Researcher: The binder covers a largely helical surface near the N-terminus of its target, DNA polymerase subunit beta from Imperialibacter, along with a stretch near the C-terminus. It is an antibody Fv, numbered sequentially along each chain.

Target: MFVVDYISRREKEFSKVCSKNHVSKLYAFGSSVSNKFDAERSDIDLLVEINEADPVVKGSLLLDFLEDAELFFGRRVDMLTDQPIKNKILAENIERTKVLIYDREKQKVPA

Starting binder: VH: EVQLVESGGGLMRPGGSLKLSCAASGFTFDDFHMSWVRQTPEKRLEWVAYITSLSTIIYYADTEKGRFTISRDNAKNTLYLQLSSLKIEDTAMYYCVRNDEEKDTMDYWGQGTSVTVSS VL: DIKMTQSPSSMYASLGERVTFTCKASQDVNNYLSWFQQRPGKSPKTLIYRASNLFDGVPSRFSGSGSGQDYSLTISSLEYEDMGVYFCLQQNPLTFTFGGGTKLELK

Predicted complex (target, then binder):
């Protein structure tokens, strides 16, 4: 999988990008995690959870994270948040395909 | 010199639990992804689990069906494998393995720790 | 799932003989294929990575070749210490599949 391999080779940089923007959990989903990914044309599909209670600050962190993620991956990123997803087909596809690619709790080794 | 030393194996009954450890030395542990690989009594090698250097990405073989948990403590240079709901089919020698991302291979193997599951 | 088939399952050979092991993948593995040696009573050691690259400290009598679905490991002149079981591994992202192994014994 392109996304996972790309991250695994740049894991320290990726971890810093996520922590800088207060990301608590990040998932890749859809074609981003399939063998049908087109390395030249495909966008990266992400579902992000931001650890911030203030919606104005959270919105700023989301925009900053989107910019940093596009710089990290070198391509366009489509970013969904933890808001409810109304499209049933999309919601089912996300749940079926999503892959955890960052978890702030795992950066503190459980022992 | 790269060293990987597994411990924690033993005799268990079906349904039991066991935690394996692997002490790493001779390299910068948090620069490397790690795996557990087991060798069955029939001498087949089976990959079990994989964890990236910062635990960002974790994967398990389908045969585990959520019974095993891989983790690492980079401050202690230690890799872990928690085995739960053990089955007779889990009887094997369990190897700690270092993944080399630049060479795309498993480059160093420990001596193994033996797990036997029988009634 | 990618299936790896090694053949033969066992073989006998004489010192100095040229020996070839084969490994066939159920689909193209793009040369992400490794070879390992396991001597009796020892853990596996890496011989070859990315189909044809010799791992550090491995004698030059070992060589790997192949592409796509078909890969081979060759020992140009068999030595006593080469006895053991030889395994291939394909490394598709997030899946790792070993072959069944080939046991090499001296005549």
């Amino acid at each position: 999988m392109f996304v996972v391999d790309y991250i695994s080779r740049r894991e320290k940089e990726f971890s810093k990008v996520c922590s800088k923007n207060h990301v608590s959990k990040l998932y890749a989903f859809g074609s981003s995690v399939s063998n049908k990914f087109d390395a030249e044309r495909s966008d990266i599909d992400l579902l992000v959870e931001i650890n911030e209670a203030d919606p104005v600050v959270k919105g700023s962190l989301l925009l900053d994270f989107l910019e940093d993620a596009e710089l990290f991956f070198g391509r366009r990123v489509d970013m969904l948040t933890d808001q409810p997803i109304k499209n049933k087909i999309l919601a089912e596809n996300i749940e079926r395909t999503k892959v955890l690619i960052y978890d702030r709790e795992k950066q503190k080794v459980p022992a | 010199e790269v060293q990987l030393v597994e411990s924690g194996g033993g005799l268990m009954r079906p349904g039991g639990s066991l935690k394996l450890s692997c002490a790493a030395s001779g390299f910068t542990f948090d620069d490397f992804h790690m795996s557990w690989v087991r060798q069955t009594p029939e001498k087949r090698l089976e990959w079990v689990a994989y964890i990236t250097s910062l635990s960002t990405i974790i994967y398990y073989a389908d045969t585990e069906k959520g019974r095993f948990t891989i983790s690492r403590d980079n401050a202690k240079n230690t890799l872990y494998l928690q085995l739960s709901s053990l089955k007779i089919e889990d009887t094997a020698m369990y190897y700690c393995v270092r993944n080399d991302e630049e060479k795309d291979t498993m480059d160093y193997w420990g001596q193994g720790t033996s797990v036997t599951v029988s009634s | 799932d990618i299936k790896m088939t090694q053949s033969p399952s066992s073989m006998y050979a004489s010192l100095g003989e040229r020996v070839t092991f084969t490994c066939k993948a159920s689909q193209d593995v793009n040369n992400y294929l490794s070879w390992f040696q396991q001597r009796p009573g020892k853990s596996p050691k890496t011989l070859i990575y990315r189909a044809s690259n010799l791992f550090d400290g491995v004698p030059s009598r070992f060589s790997g070749s192949g592409s796509g679905q078909d890969y081979s490991l060759t020992i140009s002149s068999l030595e006593y210490e080469d006895m053991g079981v030889y395994f291939c591994l394909q490394q598709n992202p997030l899946t790792f599949t070993f072959g069944g192994g080939t046991k090499l014994e001296l005549k």

Modeller: Every structure and binding outcome here comes from computation rather than experiment. At the start, heavy-chain CDR-H2 lies along the target helix carrying V4, I7, S8, E11 and K12. Heavy-chain D31 and D104 form salt bridges with target K12 and R9 respectively.

Researcher: Imagine a candidate that differs from the starting design only by heavy-chain Y50H. How would its affinity compare?

Modeller: Predicted affinity is roughly unchanged. This CDR-H2 tyrosine only grazes target S8, and histidine makes no lasting contact, so there is probably little to lose. The starting design remains the current lead.

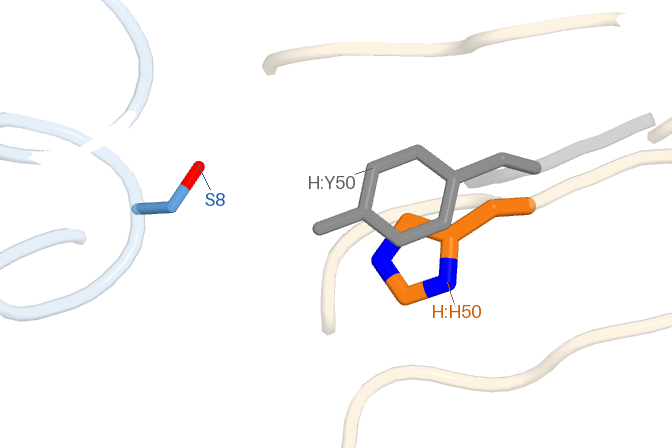
Heavy-chain Y50H beside target S8, with the old side chain gray, the new one orange and target residues blue. These views use one predicted model apiece and draw its polar contacts as dashes; the description keeps to bonds found in a majority of the models.

Researcher: Tell me if heavy-chain T56F compromises binding.

Modeller: No, it is predicted to strengthen it. Threonine hydrogen-bonds to target E11 and rests against E11 and F14. Phenylalanine gives up the side-chain bond but keeps the backbone one, and spreads across target E11, S15, Y102, K106 and Q107. Elsewhere, heavy-chain D30 gains a salt bridge with target K12, while heavy-chain I58 leaves target K106. The broader packing seems to outweigh the lost bond, and this becomes the current lead.

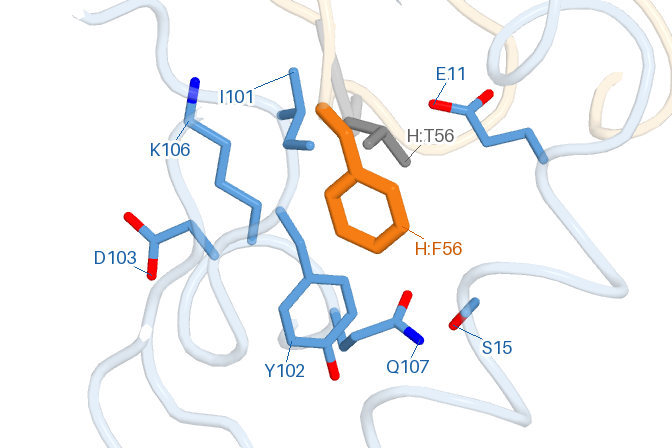
Heavy-chain T56F with target E11, S15, Y102, K106 and Q107.

Researcher: What happens to binding with heavy-chain T52L+S55G+F56T?

Modeller: It likely falls sharply. Leucine at 52 replaces a hydrogen bond to target E11 with packing against S8 and E11. Glycine at 55 loses a backbone bond to target K106. Threonine at 56 regains its side-chain bond to target E11 but abandons the ring's wider contacts. Any of these could contribute, and the current lead stays.

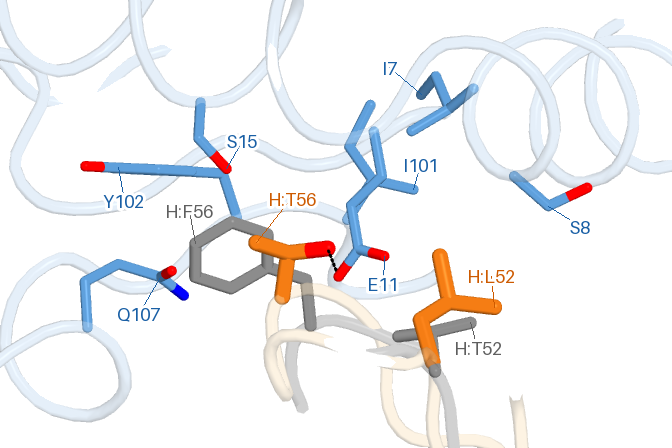
Heavy-chain T52L and F56T with target S8, E11, S15, Y102 and Q107.

Researcher: Categorise heavy-chain I57S: affinity-enhancing, affinity-reducing or affinity-neutral.

Modeller: Strongly affinity-reducing, by prediction. Isoleucine covers target V4, I7 and S8, whereas serine offers only a hydrogen bond to S8. The binder shifts, and despite new bonds from heavy-chain Y59, heavy-chain L54 comes away from target E11 and K12. A small polar residue appears to be a poor cover for this largely hydrophobic patch.

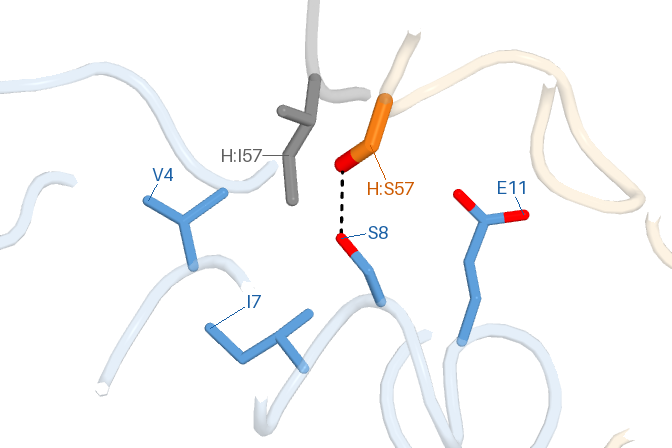
Heavy-chain I57S with target V4, I7, S8 and E11.

Researcher: How would a candidate with heavy-chain T52R+S53Y+F56M compare with the current lead?

Modeller: Its predicted affinity is much lower. In the current lead, all three positions hydrogen-bond to target E11 through side chain or backbone. The candidate has no reliable docked arrangement, so its contacts can't be read. Arginine and tyrosine may crowd the loop, but no single substitution can be blamed.

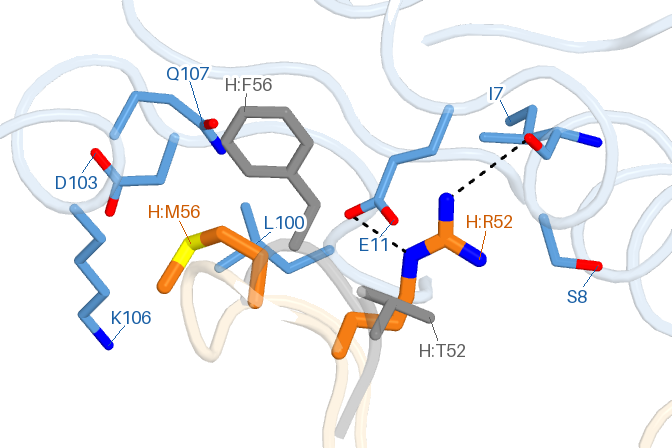
Heavy-chain T52R and F56M with target I7, S8, E11, K106 and Q107.

Researcher: Does heavy-chain S55D compromise binding?

Modeller: Yes, severely, according to the prediction. Aspartate keeps serine's backbone hydrogen bond to target K106 and adds packing and a salt bridge with that lysine. Those contacts look favorable and don't explain the result. The current lead keeps serine.

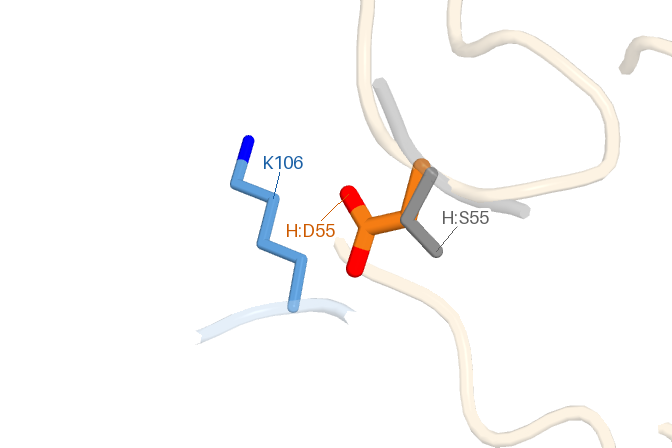
Heavy-chain S55D beside target K106.

Researcher: What happens to binding in the heavy-chain I57F variant?

Modeller: It likely goes up. Phenylalanine keeps isoleucine's contacts with target V4, I7 and S8 and also reaches I101 on a strand. Neighbouring heavy-chain F56 trades target K106 for F14, and heavy-chain Y59 leaves target M1. The larger ring plausibly fills the hydrophobic space between helix and strand more fully. This is now the current lead.

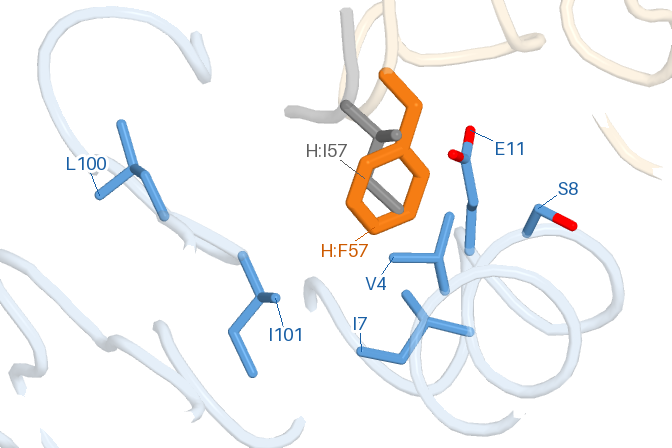
Heavy-chain I57F with target V4, I7, S8 and I101.

Researcher: How would you categorise heavy-chain F57L?

Modeller: As affinity-reducing, with a large predicted loss. Leucine still touches target V4, S8 and I101 but misses I7. Heavy-chain F56 also loses target F14, though it regains a backbone bond to E11. Hydrophobicity alone seems insufficient, and shape may matter, since both isoleucine and phenylalanine reach target I7.

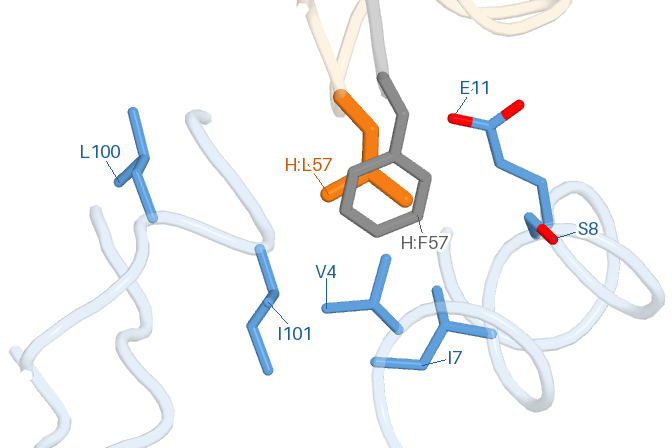
Heavy-chain F57L with target V4, I7, S8 and I101.

Researcher: Imagine the current lead with only heavy-chain S53A changed. How does affinity compare?

Modeller: It is expected to be comparable. Alanine loses serine's side-chain hydrogen bond to target E11 but retains the backbone bond, which suggests the hydroxyl is dispensable. The substitution isn't carried forward.

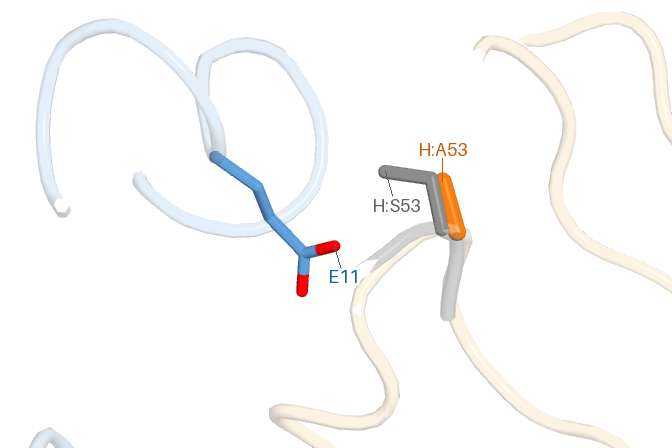
Heavy-chain S53A beside target E11.

Researcher: Tell me if heavy-chain S53I+E101T with light-chain Y32L compromises binding.

Modeller: It doesn't; modelled binding strengthens. Isoleucine at 53 drops the side-chain bond to target E11, keeps the backbone bond and packs against E11 and K12, whose long side chains offer nonpolar surface. In CDR-H3, threonine removes a negative charge close to target D5 while preserving a backbone bond to R9. Light-chain position 32 has no stable target contact before or after. Added packing and reduced repulsion are both plausible causes, but their shares are unknown. All three substitutions enter the current lead.

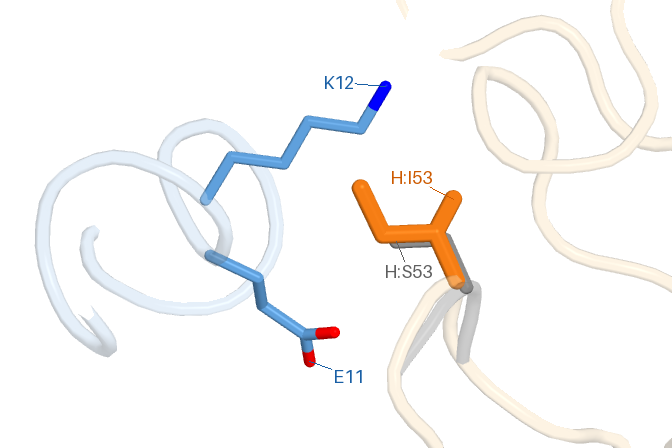
Heavy-chain S53I with target E11 and K12.

Researcher: What happens with heavy-chain S55T+F56Y and light-chain L94I?

Modeller: Binding likely goes down. Position 55 only brushes target E11 with either residue. Tyrosine at 56 keeps most of phenylalanine's packing and adds hydrogen bonds to target S15 and Q107. Light-chain L94 sits against target V4, which isoleucine scarcely reaches. That looser contact, or the cost of burying a hydroxyl, might offset the new bonds. The current lead is unchanged.

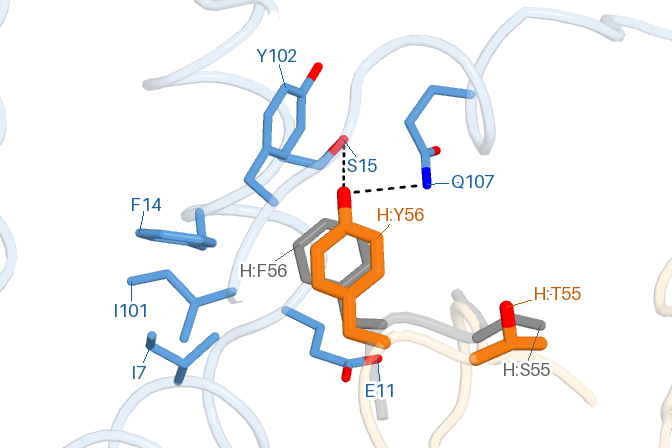
Heavy-chain S55T and F56Y with target E11, F14, S15, Y102 and Q107.

Researcher: Is heavy-chain T52N affinity-enhancing, affinity-reducing or affinity-neutral?

Modeller: Affinity-reducing, and heavily so in the prediction. Threonine both hydrogen-bonds to target E11 and packs against it. With asparagine, no dependable binding arrangement emerges. Asparagine can also donate hydrogen bonds, so threonine's compact, branched geometry may be what matters.

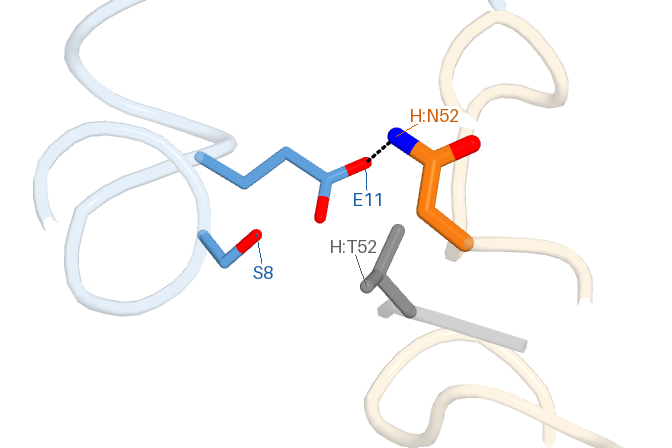
Heavy-chain T52N with target S8 and E11.

Researcher: How would affinity compare for a candidate carrying heavy-chain L54G+F56T+F57I?

Modeller: It is predicted to be far lower. Leucine at 54 lies against target E11 and K12, and the two rings cover much of the surface from V4 to S15 as well as I101 and Y102. The candidate's placement is too uncertain to assign contacts. Shrinking all three probably strips away too much packing, although the effect of L54G alone is unknown.

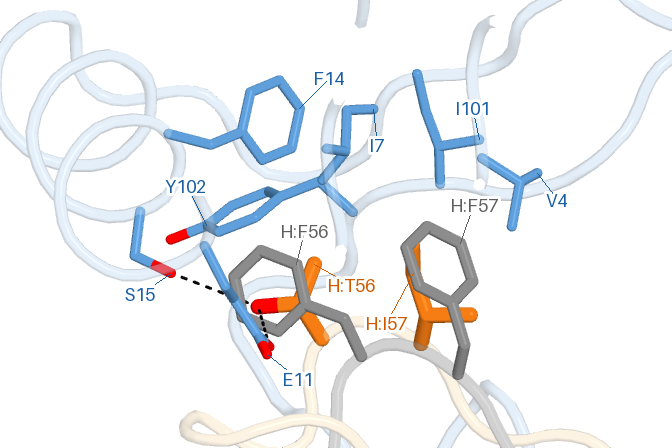
Heavy-chain F56T and F57I with target V4, I7, E11, F14, I101 and Y102.

Researcher: Does heavy-chain T52I compromise binding?

Modeller: Yes, predicted binding is badly compromised. Isoleucine is branched like threonine and still packs against target E11, but it has no hydroxyl to bond with it. Heavy-chain H33 picks up a bond to that glutamate, yet heavy-chain L54 loses target K12, and heavy-chain F56 loses target E11 and F14. Taken with the asparagine result, this suggests the position needs both the hydroxyl and a close fit.

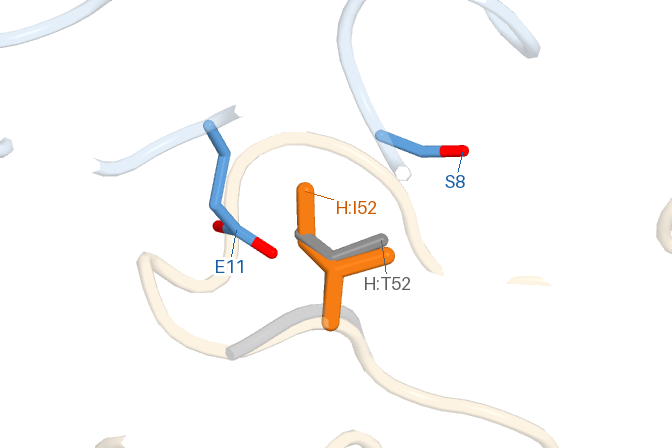
Heavy-chain T52I with target S8 and E11.

Researcher: What happens to binding with heavy-chain H33L+F56H+F57I?

Modeller: It likely drops. Leucine at 33, in CDR-H1, loses histidine's hydrogen bond to the backbone of target S8. Histidine at 56 gains bonds to target E11, Q107 and the D103 backbone but leaves F14 and S15. Isoleucine at 57 no longer touches target S8. Heavy-chain T52 and I53 also stop packing against target E11. The new polar contacts apparently don't repay these combined losses, so the current lead stands.

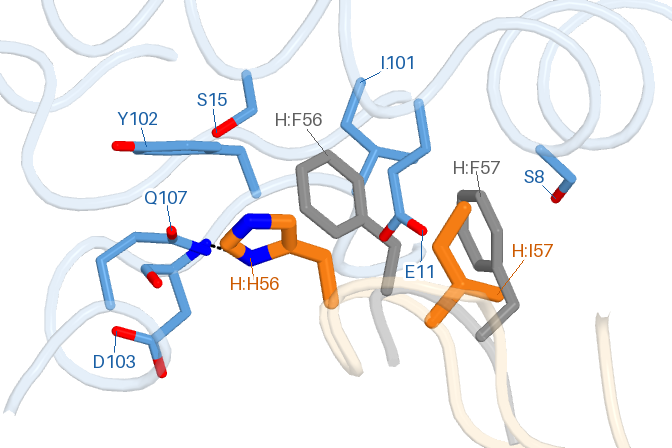
Heavy-chain F56H and F57I with target S8, E11, S15, I101, D103 and Q107.

Researcher: Categorise heavy-chain D30N.

Modeller: Affinity-neutral, as computed. This CDR-H1 aspartate meets target K12 through a salt bridge, a backbone hydrogen bond and packing, while asparagine hardly touches it. The lost contacts don't account for so little change, though heavy-chain D31 may be partner enough for the lysine. Aspartate stays.

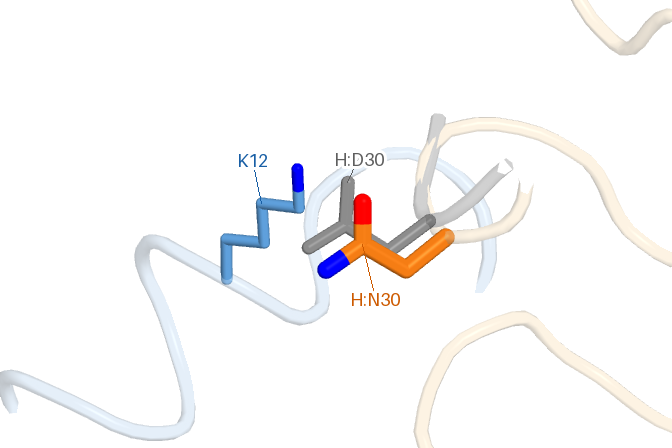
Heavy-chain D30N beside target K12.

Researcher: Which design comes out best overall?

Modeller: The current lead, carrying heavy-chain S53I+T56F+I57F+E101T and light-chain Y32L. It is predicted to bind far better than the starting design, and its interface is modelled with confidence.

Final binder: VH: EVQLVESGGGLMRPGGSLKLSCAASGFTFDDFHMSWVRQTPEKRLEWVAYITILSFFIYYADTEKGRFTISRDNAKNTLYLQLSSLKIEDTAMYYCVRNDTEKDTMDYWGQGTSVTVSS VL: DIKMTQSPSSMYASLGERVTFTCKASQDVNNLLSWFQQRPGKSPKTLIYRASNLFDGVPSRFSGSGSGQDYSLTISSLEYEDMGVYFCLQQNPLTFTFGGGTKLELK

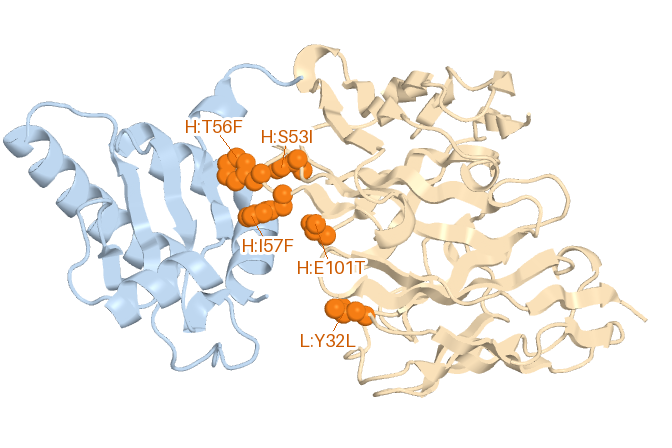
The whole final complex, with the target pale blue, the binder pale orange and side chains that differ from the start as orange spheres.

Researcher: So what does this target want from a binder?

Modeller: The predictions favor a heavy-chain CDR-H2 fitted closely around target E11. Heavy-chain 52 prefers threonine, which supplies a hydrogen bond in little space. Heavy-chain 53 and 54 bond to E11 through their backbones, and in the best design their aliphatic side chains cover target E11 and K12. Phenylalanine is favored at heavy-chain 56, against target F14, S15, Y102 and Q107, and at 57, against target V4, I7, S8 and I101.

Around that core, the best design keeps heavy-chain H33 bonded to target S8, heavy-chain D31 and D104 paired with target K12 and R9, and light-chain L94 against target V4. A neutral residue at heavy-chain 101 may suit the nearby target D5, though that substitution is never seen alone. Heavy-chain 30 and 50 tolerate the replacements tried.

The predictions argue against replacing heavy-chain T52, shrinking either phenylalanine or placing aspartate at heavy-chain 55. They also discourage giving up close packing for extra hydrogen bonds on this surface.